Target, GDP-mannose pyrophosphatase from Arcobacteraceae (possibly one domain of it): MLKIVYENNWFSVAKEENWHYLIEKNSNNGAVVLILEENKNFILIKNYRKAIDKITIELPRGYGEINENSLEAAIREAYEETGYKINKTNIYKLGSINPNSAILSSTIDIFFAKVSAKDRIKKSDSEVIEIVKIDKNDINQFVINGVIKDSFTLSALYLYNLKYRN

Starting binder, a nanobody, numbered sequentially rather than by an antibody scheme: QVQLQESGGGLVQAGGSLRLSCAASGSTSSINSMGWYRQAPGKEREFVATILGELGIVYADSVKGRFTISRDNAKNTVYLQMNSLKPEDTAVYYCAVGVRKYLLSLREQDYWGQGTQVTVSS

Backbone model:
């Protein structure tokens, strides 16, 4: 029997027999987007993550809004967080992940998008989010040295490498 | 508008240690990263180590575990502690800094020092 043991505006904690897991609210059609500008720089963001009390280097991501599929969510989140307007003809699905299947019920779709510098129409909507450009040929060293640790970002880079670097 | 002065190079026996220093002057408030590169005779300049401020430190695979980079922010000085030196570490070592706020690169640095020679004899 499913039992909600805690709830706030963002998630519920469910208990089902001996299992505990989170049910994320409005967690449909999640997307992460790996953006490559001018075939040279990946576009990431600096974000403060309270749970680990650190600034992370990570990809733009989020859940779909009402009546939004994951592709539409990827395009919208990229625009909101980085200011890049992605054309639907230049974005491709790489795959999907379960971010933490032990306690999270969500599936997140991973996209790759090509942009030009002119596609950045505005700054991000958040005053605390800054973009970071990283040369595609340097990105692996940032991963290996632990500068990039975000699981969504690592998963996207892996799927990108499988399709485009081999 | 950033000047870089390396020091601490020299001749050392294999297995030995050296500590390089690089002092930055000028418009130092714009520095986002400070790092070390090296160039051996007849080879292209290669990345060694860099400090990216609060984002962390990056080492080249060939020096991990032997070299340690550190920074004294009050003095705008970066150090490279080089232990367990090998003859293949022989090179001119260059300090470099990046000042472009939104660019993290191991390839494109904005200001370079003139270099200091490190020679490791067998």
């Amino acid at each position: 029997m499913l039992k909600i043991v805690y709830e706030n505006n963002w998630f519920s904690v469910a208990k089902e027999e001996n299992w505990h897991y989170l049910i994320e609210k409005n967690s449909n059609n999640g997307a992460v987007v790996l953006i490559l500008e001018e075939n040279k720089n990946f576009i990431l963001i600096k974000n403060y993550r309270k749970a680990i009390d650190k600034i992370t280097i990570e990809l733009p991501r989020g859940y779909g809004e009402i009546n939004e599929n994951s592709l539409e969510a990827a395009i919208r989140e990229a625009y909101e967080e980085t200011g890049y307007k992605i054309n639907k003809t230049n974005i491709y699905k790489l795959g999907s992940i379960n971010p933490n299947s032990a306690i999270l019920s969500s599936t997140i779709d991973i996209f790759f998008a090509k942009v030009s510098a002119k596609d950045r129409i505005k700054k991000s909507d958040s005053e605390v989010i800054e973009i970071v450009k990283i040369d595609k040929n340097d990105i692996n060293q940032f991963v290996i040295n632990g500068v990039i640790k975000d699981s969504f970002t690592l998963s996207a880079l892996y799927l990108y490498n499988l399709k485009y670097r081999n | 508008q950033v000047q870089l002065q390396e020091s601490g190079g020299g001749l050392v026996q294999a297995g030995g240690s050296l500590r390089l220093s690089c002092a930055a002057s000028g418009s130092t408030s714009s520095i986002n990263s400070m790092g070390w590169y090296r160039q051996a005779p007849g080879k292209e300049r290669e990345f060694v180590a860099t400090i990216l401020g609060e984002l962390g430190i990056v080492y080249a695979d060939s020096v991990k575990g032997r070299f340690t980079i550190s920074r004294d922010n009050a003095k705008n000085t970066v150090y490279l502690q080089m232990n367990s030196l090998k003859p293949e570490d022989t090179a001119v070592y260059y300090c470099a800094v990046g000042v472009r706020k939104y660019l993290l690169s191991l390839r494109e640095q904005d200001y370079w020092g003139q270099g200091t020679q490190v020679t490791v004899s067998s």

The site combines nonpolar target residues (Ile57, Val132, Ile134, Phe142, Val147) with charged ones, including Lys40, Arg120, Glu130, Asp135 and Asp138. The binder's CDR3 pairs backbone to backbone with target strand residue Lys133, while CDR2 lies against the helix bearing Phe142 and Asn145.

All structures and binding changes here are computed, not measured. Each variant is compared with the template, the best design up to that point.

## Variant 1

How does changing tyrosine 102 to glutamate and leucine 104 to phenylalanine alter recognition of the target?

Prediction: Recognition improves.

Binder Glu102 keeps tyrosine's backbone pairing with target Lys133, adds a salt bridge to Arg120, and both touches Ile131 and hydrogen-bonds to its backbone. Binder Phe104 retains leucine's contacts with target Val132 and Phe142 but loses Ile134. The new charge pairing plausibly helps, though neither substitution is tested alone. This becomes the template.

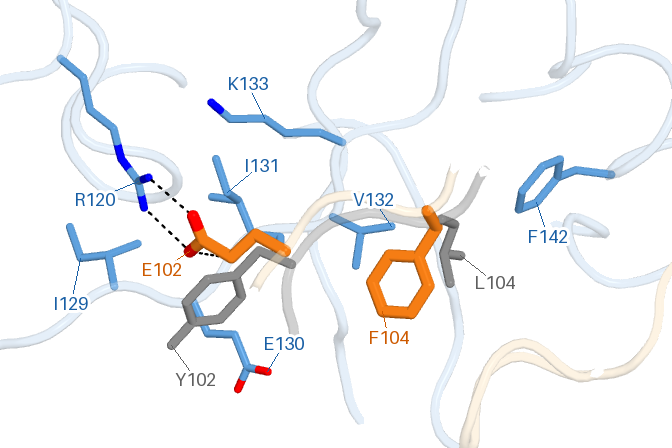
Tyrosine 102 to glutamate and leucine 104 to phenylalanine near target Arg120, Lys133 and Phe142, with old side chains gray, new ones orange and target residues blue. Only one of the repeated predictions is pictured each time, with dashes for its possible hydrogen bonds; the text follows the consensus of the predictions, so the two can differ.

## Variant 2

How would you characterise the binding outcome of isoleucine 57 to threonine with glutamate 102 to aspartate?

Prediction: Greatly impaired binding.

No reliable pose emerges. In the template, binder Ile57 only grazes target Asn145 and Val147, whereas Glu102 engages Arg120 and Ile131. The shorter aspartate may not reach these partners, although threonine could also contribute. The template stays.

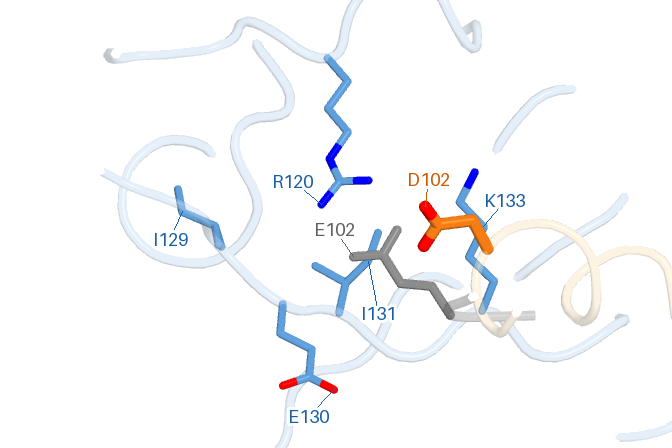
Glutamate 102 to aspartate, laid onto the template's pose near target Arg120 and Ile131.

## Variant 3

Does changing leucine 55 to isoleucine, leucine 103 to tryptophan, serine 105 to arginine and leucine 106 to isoleucine hurt binding?

Prediction: No, binding is essentially unchanged.

Binder Ile55 still meets target Lys46 and Ile57, trading Val132 for Val147. Binder Trp103 adds target Asn41 to its Lys133 contact, Arg105 skims Asp138 as serine did, and Ile106 preserves leucine's contacts. The interface seems to accommodate these changes without profiting, and the template stays.

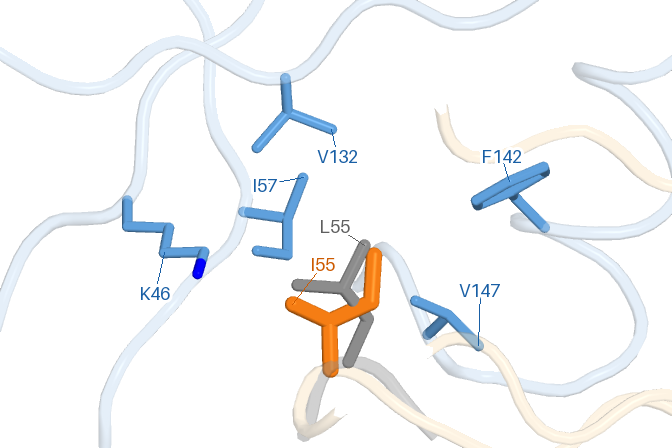
Leucine 55 to isoleucine beside target Lys46, Ile57, Val132 and Val147.

## Variant 4

How do valine 58 to tyrosine and tyrosine 59 to glycine affect recognition?

Prediction: Recognition worsens sharply.

The complex cannot be modelled with confidence. Binder Val58 had rested against target Gln141 and Asn145, with the Tyr59 backbone hydrogen-bonded to Asn145. Tyrosine at 58 may crowd the helix, and glycine may loosen the adjoining backbone. Both substitutions are dropped.

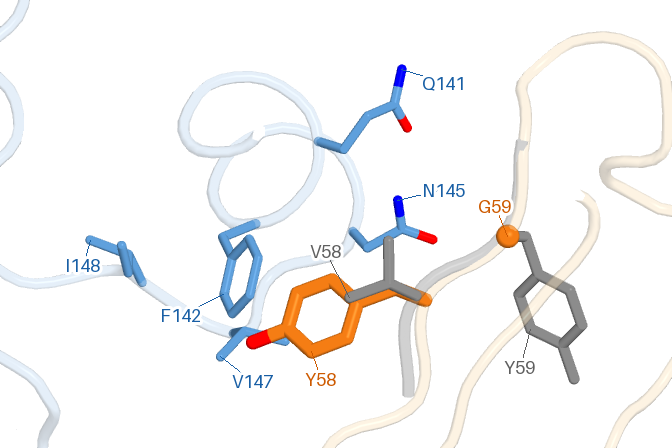
Valine 58 to tyrosine and tyrosine 59 to glycine, laid onto the template's pose near target Gln141 and Asn145.

## Variant 5

What is the binding outcome of leucine 52 to phenylalanine, leucine 103 to methionine, leucine 106 to isoleucine and glutamine 109 to alanine?

Prediction: Improved binding.

Binder Phe52 keeps contact with target Phe142, as Met103 does with Lys133. Binder Ile106 stays against target Asp138, Gln141 and Phe142 but loses a backbone hydrogen bond, and position 109 has no stable contact either way.

Elsewhere, binder Leu55 gains target Ile55, Val58 gains Phe142, and Asp61 hydrogen-bonds to Gln141. Binder Glu108 no longer sits near the like-charged target Asp135, although Glu54 loses a salt bridge to Lys46. A snugger overall fit may explain the gain. All four substitutions enter the template.

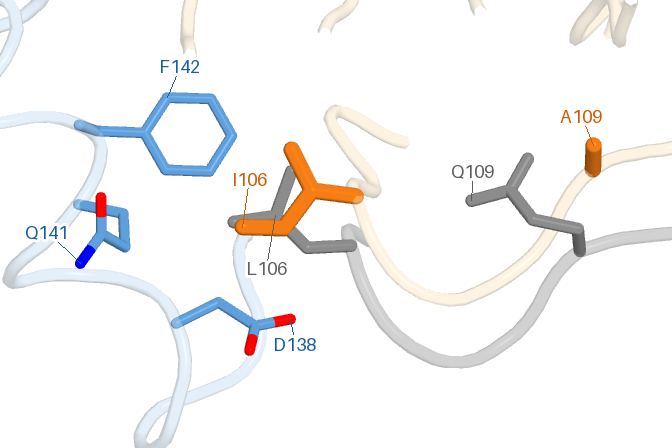
Leucine 106 to isoleucine and glutamine 109 to alanine, shown with target Asp138, Gln141 and Phe142.

## Variant 6

Do phenylalanine 52 to leucine, isoleucine 57 to threonine, valine 58 to isoleucine and phenylalanine 104 to leucine hurt binding?

Prediction: Yes, they hurt it badly.

The binder adopts another pose. Its positions 52, 58 and 104 all leave target Phe142, and 104 swaps its backbone pairing from target Lys133 to Ile55. Binder Leu52, Thr57 and Ile58 now lie by target Lys46. Both leucines suited the original pose in the starting design, so the combination may be responsible. The template stays.

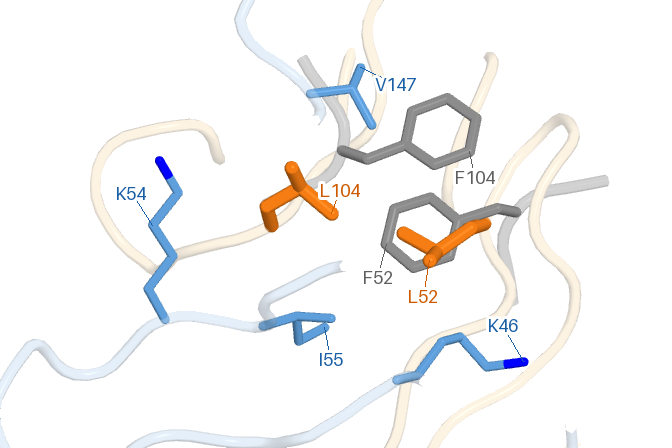
Phenylalanines 52 and 104 to leucine near target Lys46, Ile55 and Val147, with the template laid onto the variant's pose.

## Variant 7

How do lysine 101 to aspartate and isoleucine 106 to tyrosine alter recognition?

Prediction: Recognition becomes much worse.

Binder position 101 goes from brushing target Lys46 to brushing Glu130, putting acid near acid. Binder Tyr106 hydrogen-bonds to target Asp138 and the Asp135 backbone and gains Ile134, but gives up Gln141, as do binder Val58 and Asp61. Charge repulsion or the ring's bulk may outweigh the new bonds. Neither substitution is kept.

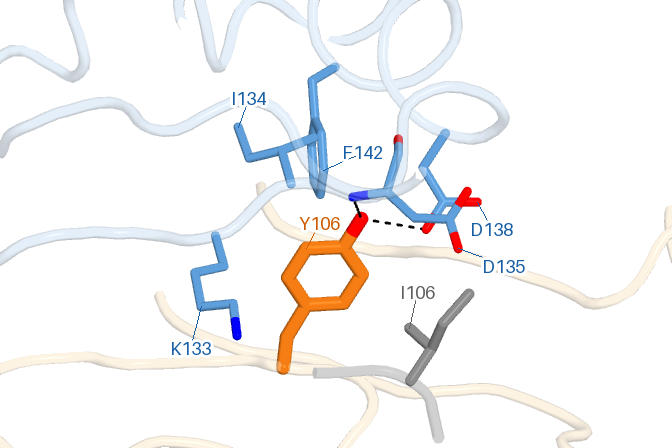
Isoleucine 106 to tyrosine near target Asp135, Asp138 and Phe142, with the template laid onto the variant's pose.

## Variant 8

How would you characterise binding after phenylalanine 104 to tyrosine and arginine 107 to glutamate?

Prediction: Severely impaired binding.

No convincing docking is found. Binder Arg107 had formed salt bridges with target Asp135 and Asp138, which would probably repel glutamate. Binder Phe104 had nestled among target Lys46, Ile57, Val132, Ile134 and Phe142, a largely nonpolar setting where a hydroxyl may be unwelcome. The template stands.

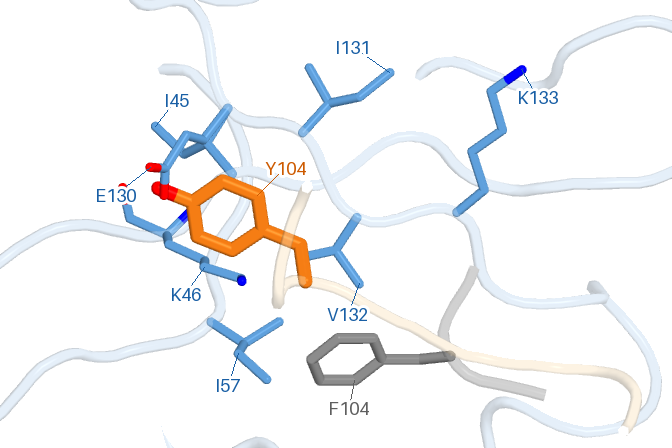
Phenylalanine 104 to tyrosine, laid onto the template's pose near target Lys46, Ile57 and Val132.

## Variant 9

Does changing isoleucine 57 to histidine, valine 58 to asparagine, isoleucine 106 to arginine and arginine 107 to asparagine hurt binding?

Prediction: Yes, it hurts greatly.

The pose becomes uncertain. Binder Val58 and Ile106, which both covered target Phe142, turn polar, as does the lightly engaged Ile57. Asparagine at 107 cannot form arginine's salt bridges, and an arginine one position earlier apparently does not compensate. The template stays.

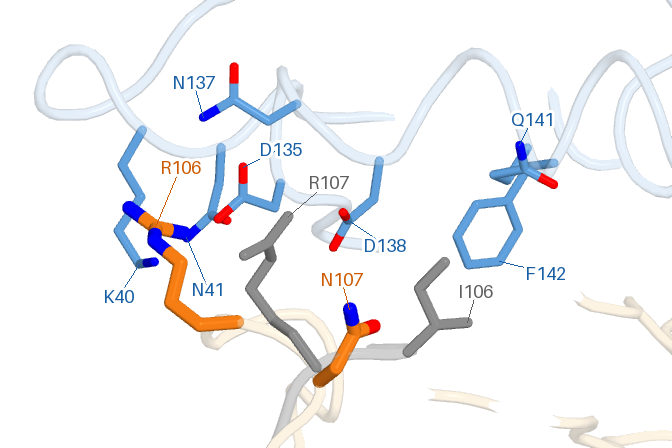
Isoleucine 106 to arginine and arginine 107 to asparagine, laid onto the template's pose near target Asp135, Asp138 and Phe142.

## Variant 10

What do isoleucine 57 to valine and arginine 107 to glycine do to recognition?

Prediction: Recognition worsens markedly.

Binder Val57 grazes the same target residues as isoleucine, but Gly107 forfeits the salt bridges to target Asp135 and Asp138. Binder Ser105 and the Ile106 backbone gain hydrogen bonds to Asp138, while Leu55 and Phe104 lose target Lys46. The missing arginine is the likelier cause, though it is not isolated. Both substitutions are discarded.

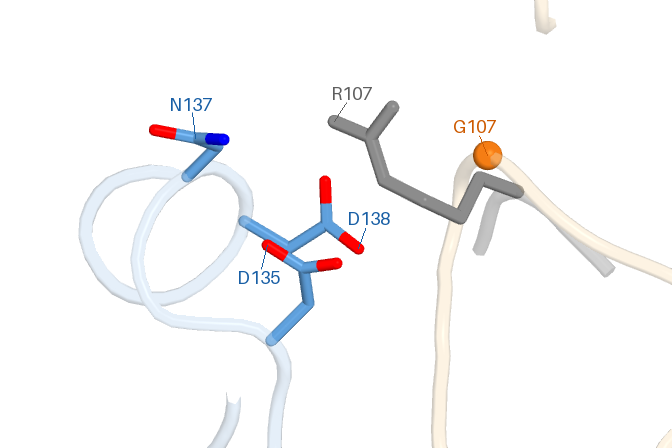
Arginine 107 to glycine beside target Asp135, Asn137 and Asp138.

## Variant 11

What binding outcome follows leucine 55 to tyrosine, tyrosine 59 to histidine, isoleucine 106 to serine and arginine 107 to threonine?

Prediction: Strongly impaired binding.

No dependable pose results. Small polar residues at binder 106 and 107 would plausibly uncover target Phe142 and leave Asp135 and Asp138 without their positive partner. Binder Leu55's contacts with target Lys46 and Ile55, and Tyr59's bond to Asn145, may also suffer. The template stays.

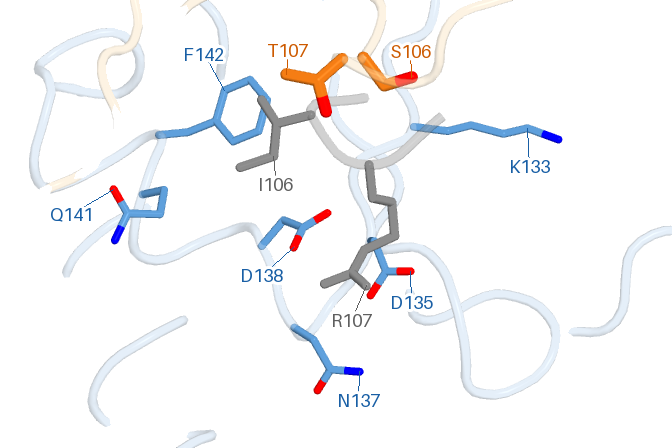
Isoleucine 106 to serine and arginine 107 to threonine, laid onto the template's pose near target Asp135, Asp138 and Phe142.

## Variant 12

Do phenylalanine 104 to histidine and glutamate 108 to alanine hurt binding?

Prediction: Yes, they hurt binding.

Binder His104 keeps the backbone pairing and touches target Val132 and Phe142, but loses Lys46, Ile57 and Ile134. The smaller, more polar ring probably fills this patch less well. Binder Ala108 also gives up glutamate's faint contact with target Lys40. Neither is carried forward.

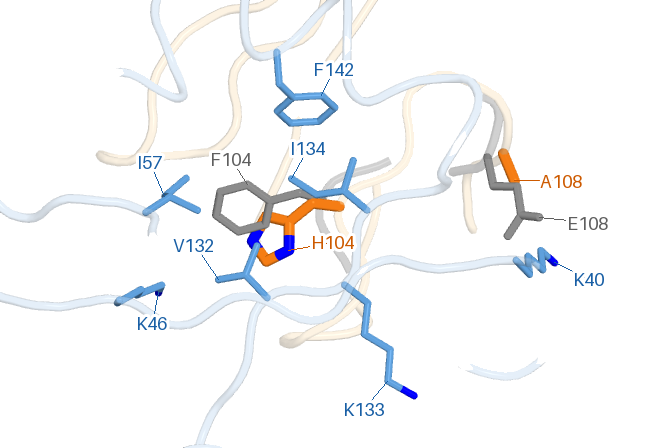
Phenylalanine 104 to histidine and glutamate 108 to alanine, with target Lys40, Ile57, Val132 and Phe142.

## Variant 13

How does changing asparagine 32 to histidine and lysine 101 to arginine alter recognition?

Prediction: Recognition improves.

Where lysine only brushed target Lys46, binder Arg101 forms a salt bridge with Glu130, and neighbouring Glu102 regains its hydrogen bond to the target Ile131 backbone. Binder position 32, in CDR1, makes no lasting contact before or after. Arginine's long reach and broad charged tip offer the likelier explanation. Both substitutions join the template.

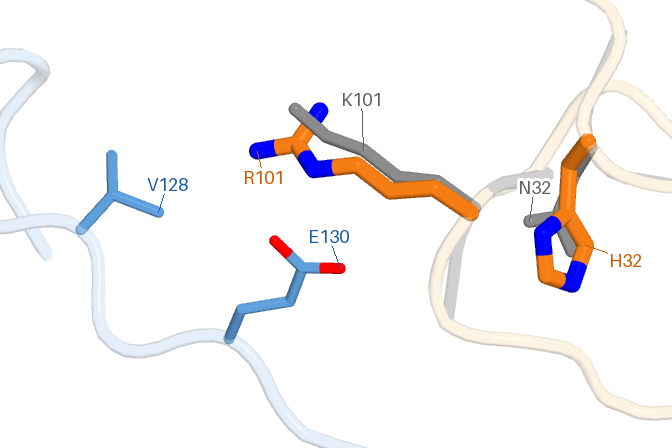
Lysine 101 to arginine and asparagine 32 to histidine, shown with target Val128 and Glu130.

## Variant 14

How would you characterise binding with phenylalanine 52 to tyrosine, leucine 55 to serine, tyrosine 59 to arginine and glutamate 102 to arginine?

Prediction: Greatly impaired binding.

The binder finds no trustworthy placement. Its Arg102 would face target Arg120, turning attraction into probable repulsion. The CDR2 substitutions also add polarity where binder Phe52 met target Phe142 and Leu55 met Ile55, and put a charge near Asn145, so blame cannot be assigned. The template stays.

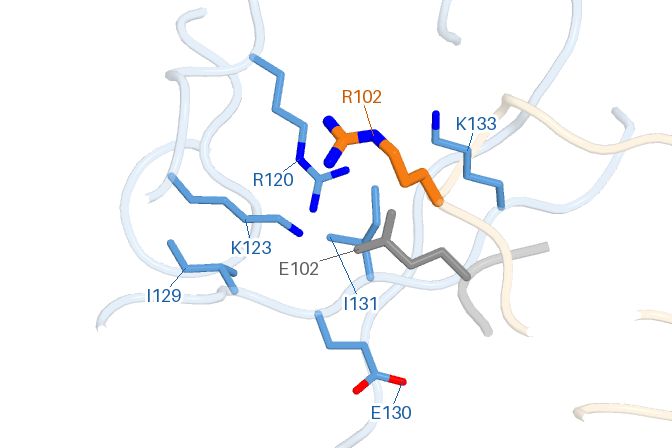
Glutamate 102 to arginine, laid onto the template's pose near target Arg120, Glu130 and Ile131.

## Variant 15

Does changing phenylalanine 52 to methionine, isoleucine 57 to threonine, tyrosine 59 to tryptophan and arginine 101 to tyrosine hurt binding?

Prediction: Yes, it hurts considerably.

Binder Met52 keeps target Phe142 and adds Val147, while Thr57 and Trp59 preserve their predecessors' contacts. Binder Tyr101, however, loses the salt bridge to target Glu130, and hydrogen bonds from binder Glu102 and Lys64 to the target backbone disappear. These losses may explain the decline, although every variant carrying Thr57 fares poorly. The template stays.

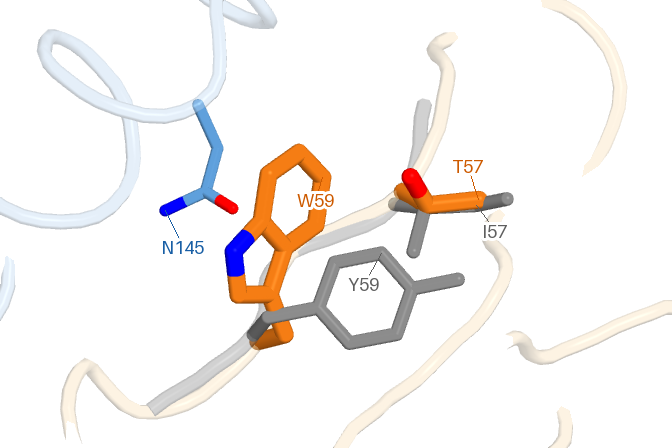
Tyrosine 59 to tryptophan and isoleucine 57 to threonine beside target Asn145.

## The resulting design

The best design is variant 13, which also carries the substitutions of variants 1 and 5. Its interface is modelled with confidence, and it is predicted to bind far better than the starting nanobody.

Final sequence: QVQLQESGGGLVQAGGSLRLSCAASGSTSSIHSMGWYRQAPGKEREFVATIFGELGIVYADSVKGRFTISRDNAKNTVYLQMNSLKPEDTAVYYCAVGVRREMFSIREADYWGQGTQVTVSS

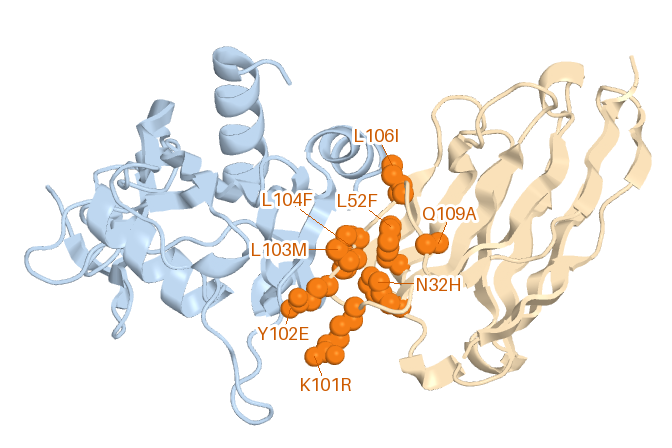
The whole final complex, with the target pale blue, the binder pale orange and side chains that differ from the start as orange spheres.

## What this target wants

The predictions favor a CDR3 whose backbone pairs with target Lys133 through binder positions 102 and 104, surrounded by matched charges. Binder Arg101 meets target Glu130, Glu102 meets Arg120, Arg107 meets Asp135 and Asp138, and Glu108 meets Lys40.

They also favor nonpolar cover for target Phe142 and its neighbours: phenylalanine at binder 52 and 104, valine at 58, and isoleucine or leucine at 106. Binder Leu55 extends that cover, and the Tyr59 backbone holds target Asn145. Position 103 accepts several large nonpolar side chains.

The predictions argue against removing Arg107, shortening or reversing the charge at 102, putting an acid at 101, and adding polar groups at 58, 104 or 106. Every replacement of binder Ile57 also occurs in a poor variant, despite its slight contact. Because substitutions always come in groups, each preference for a single position remains an inference.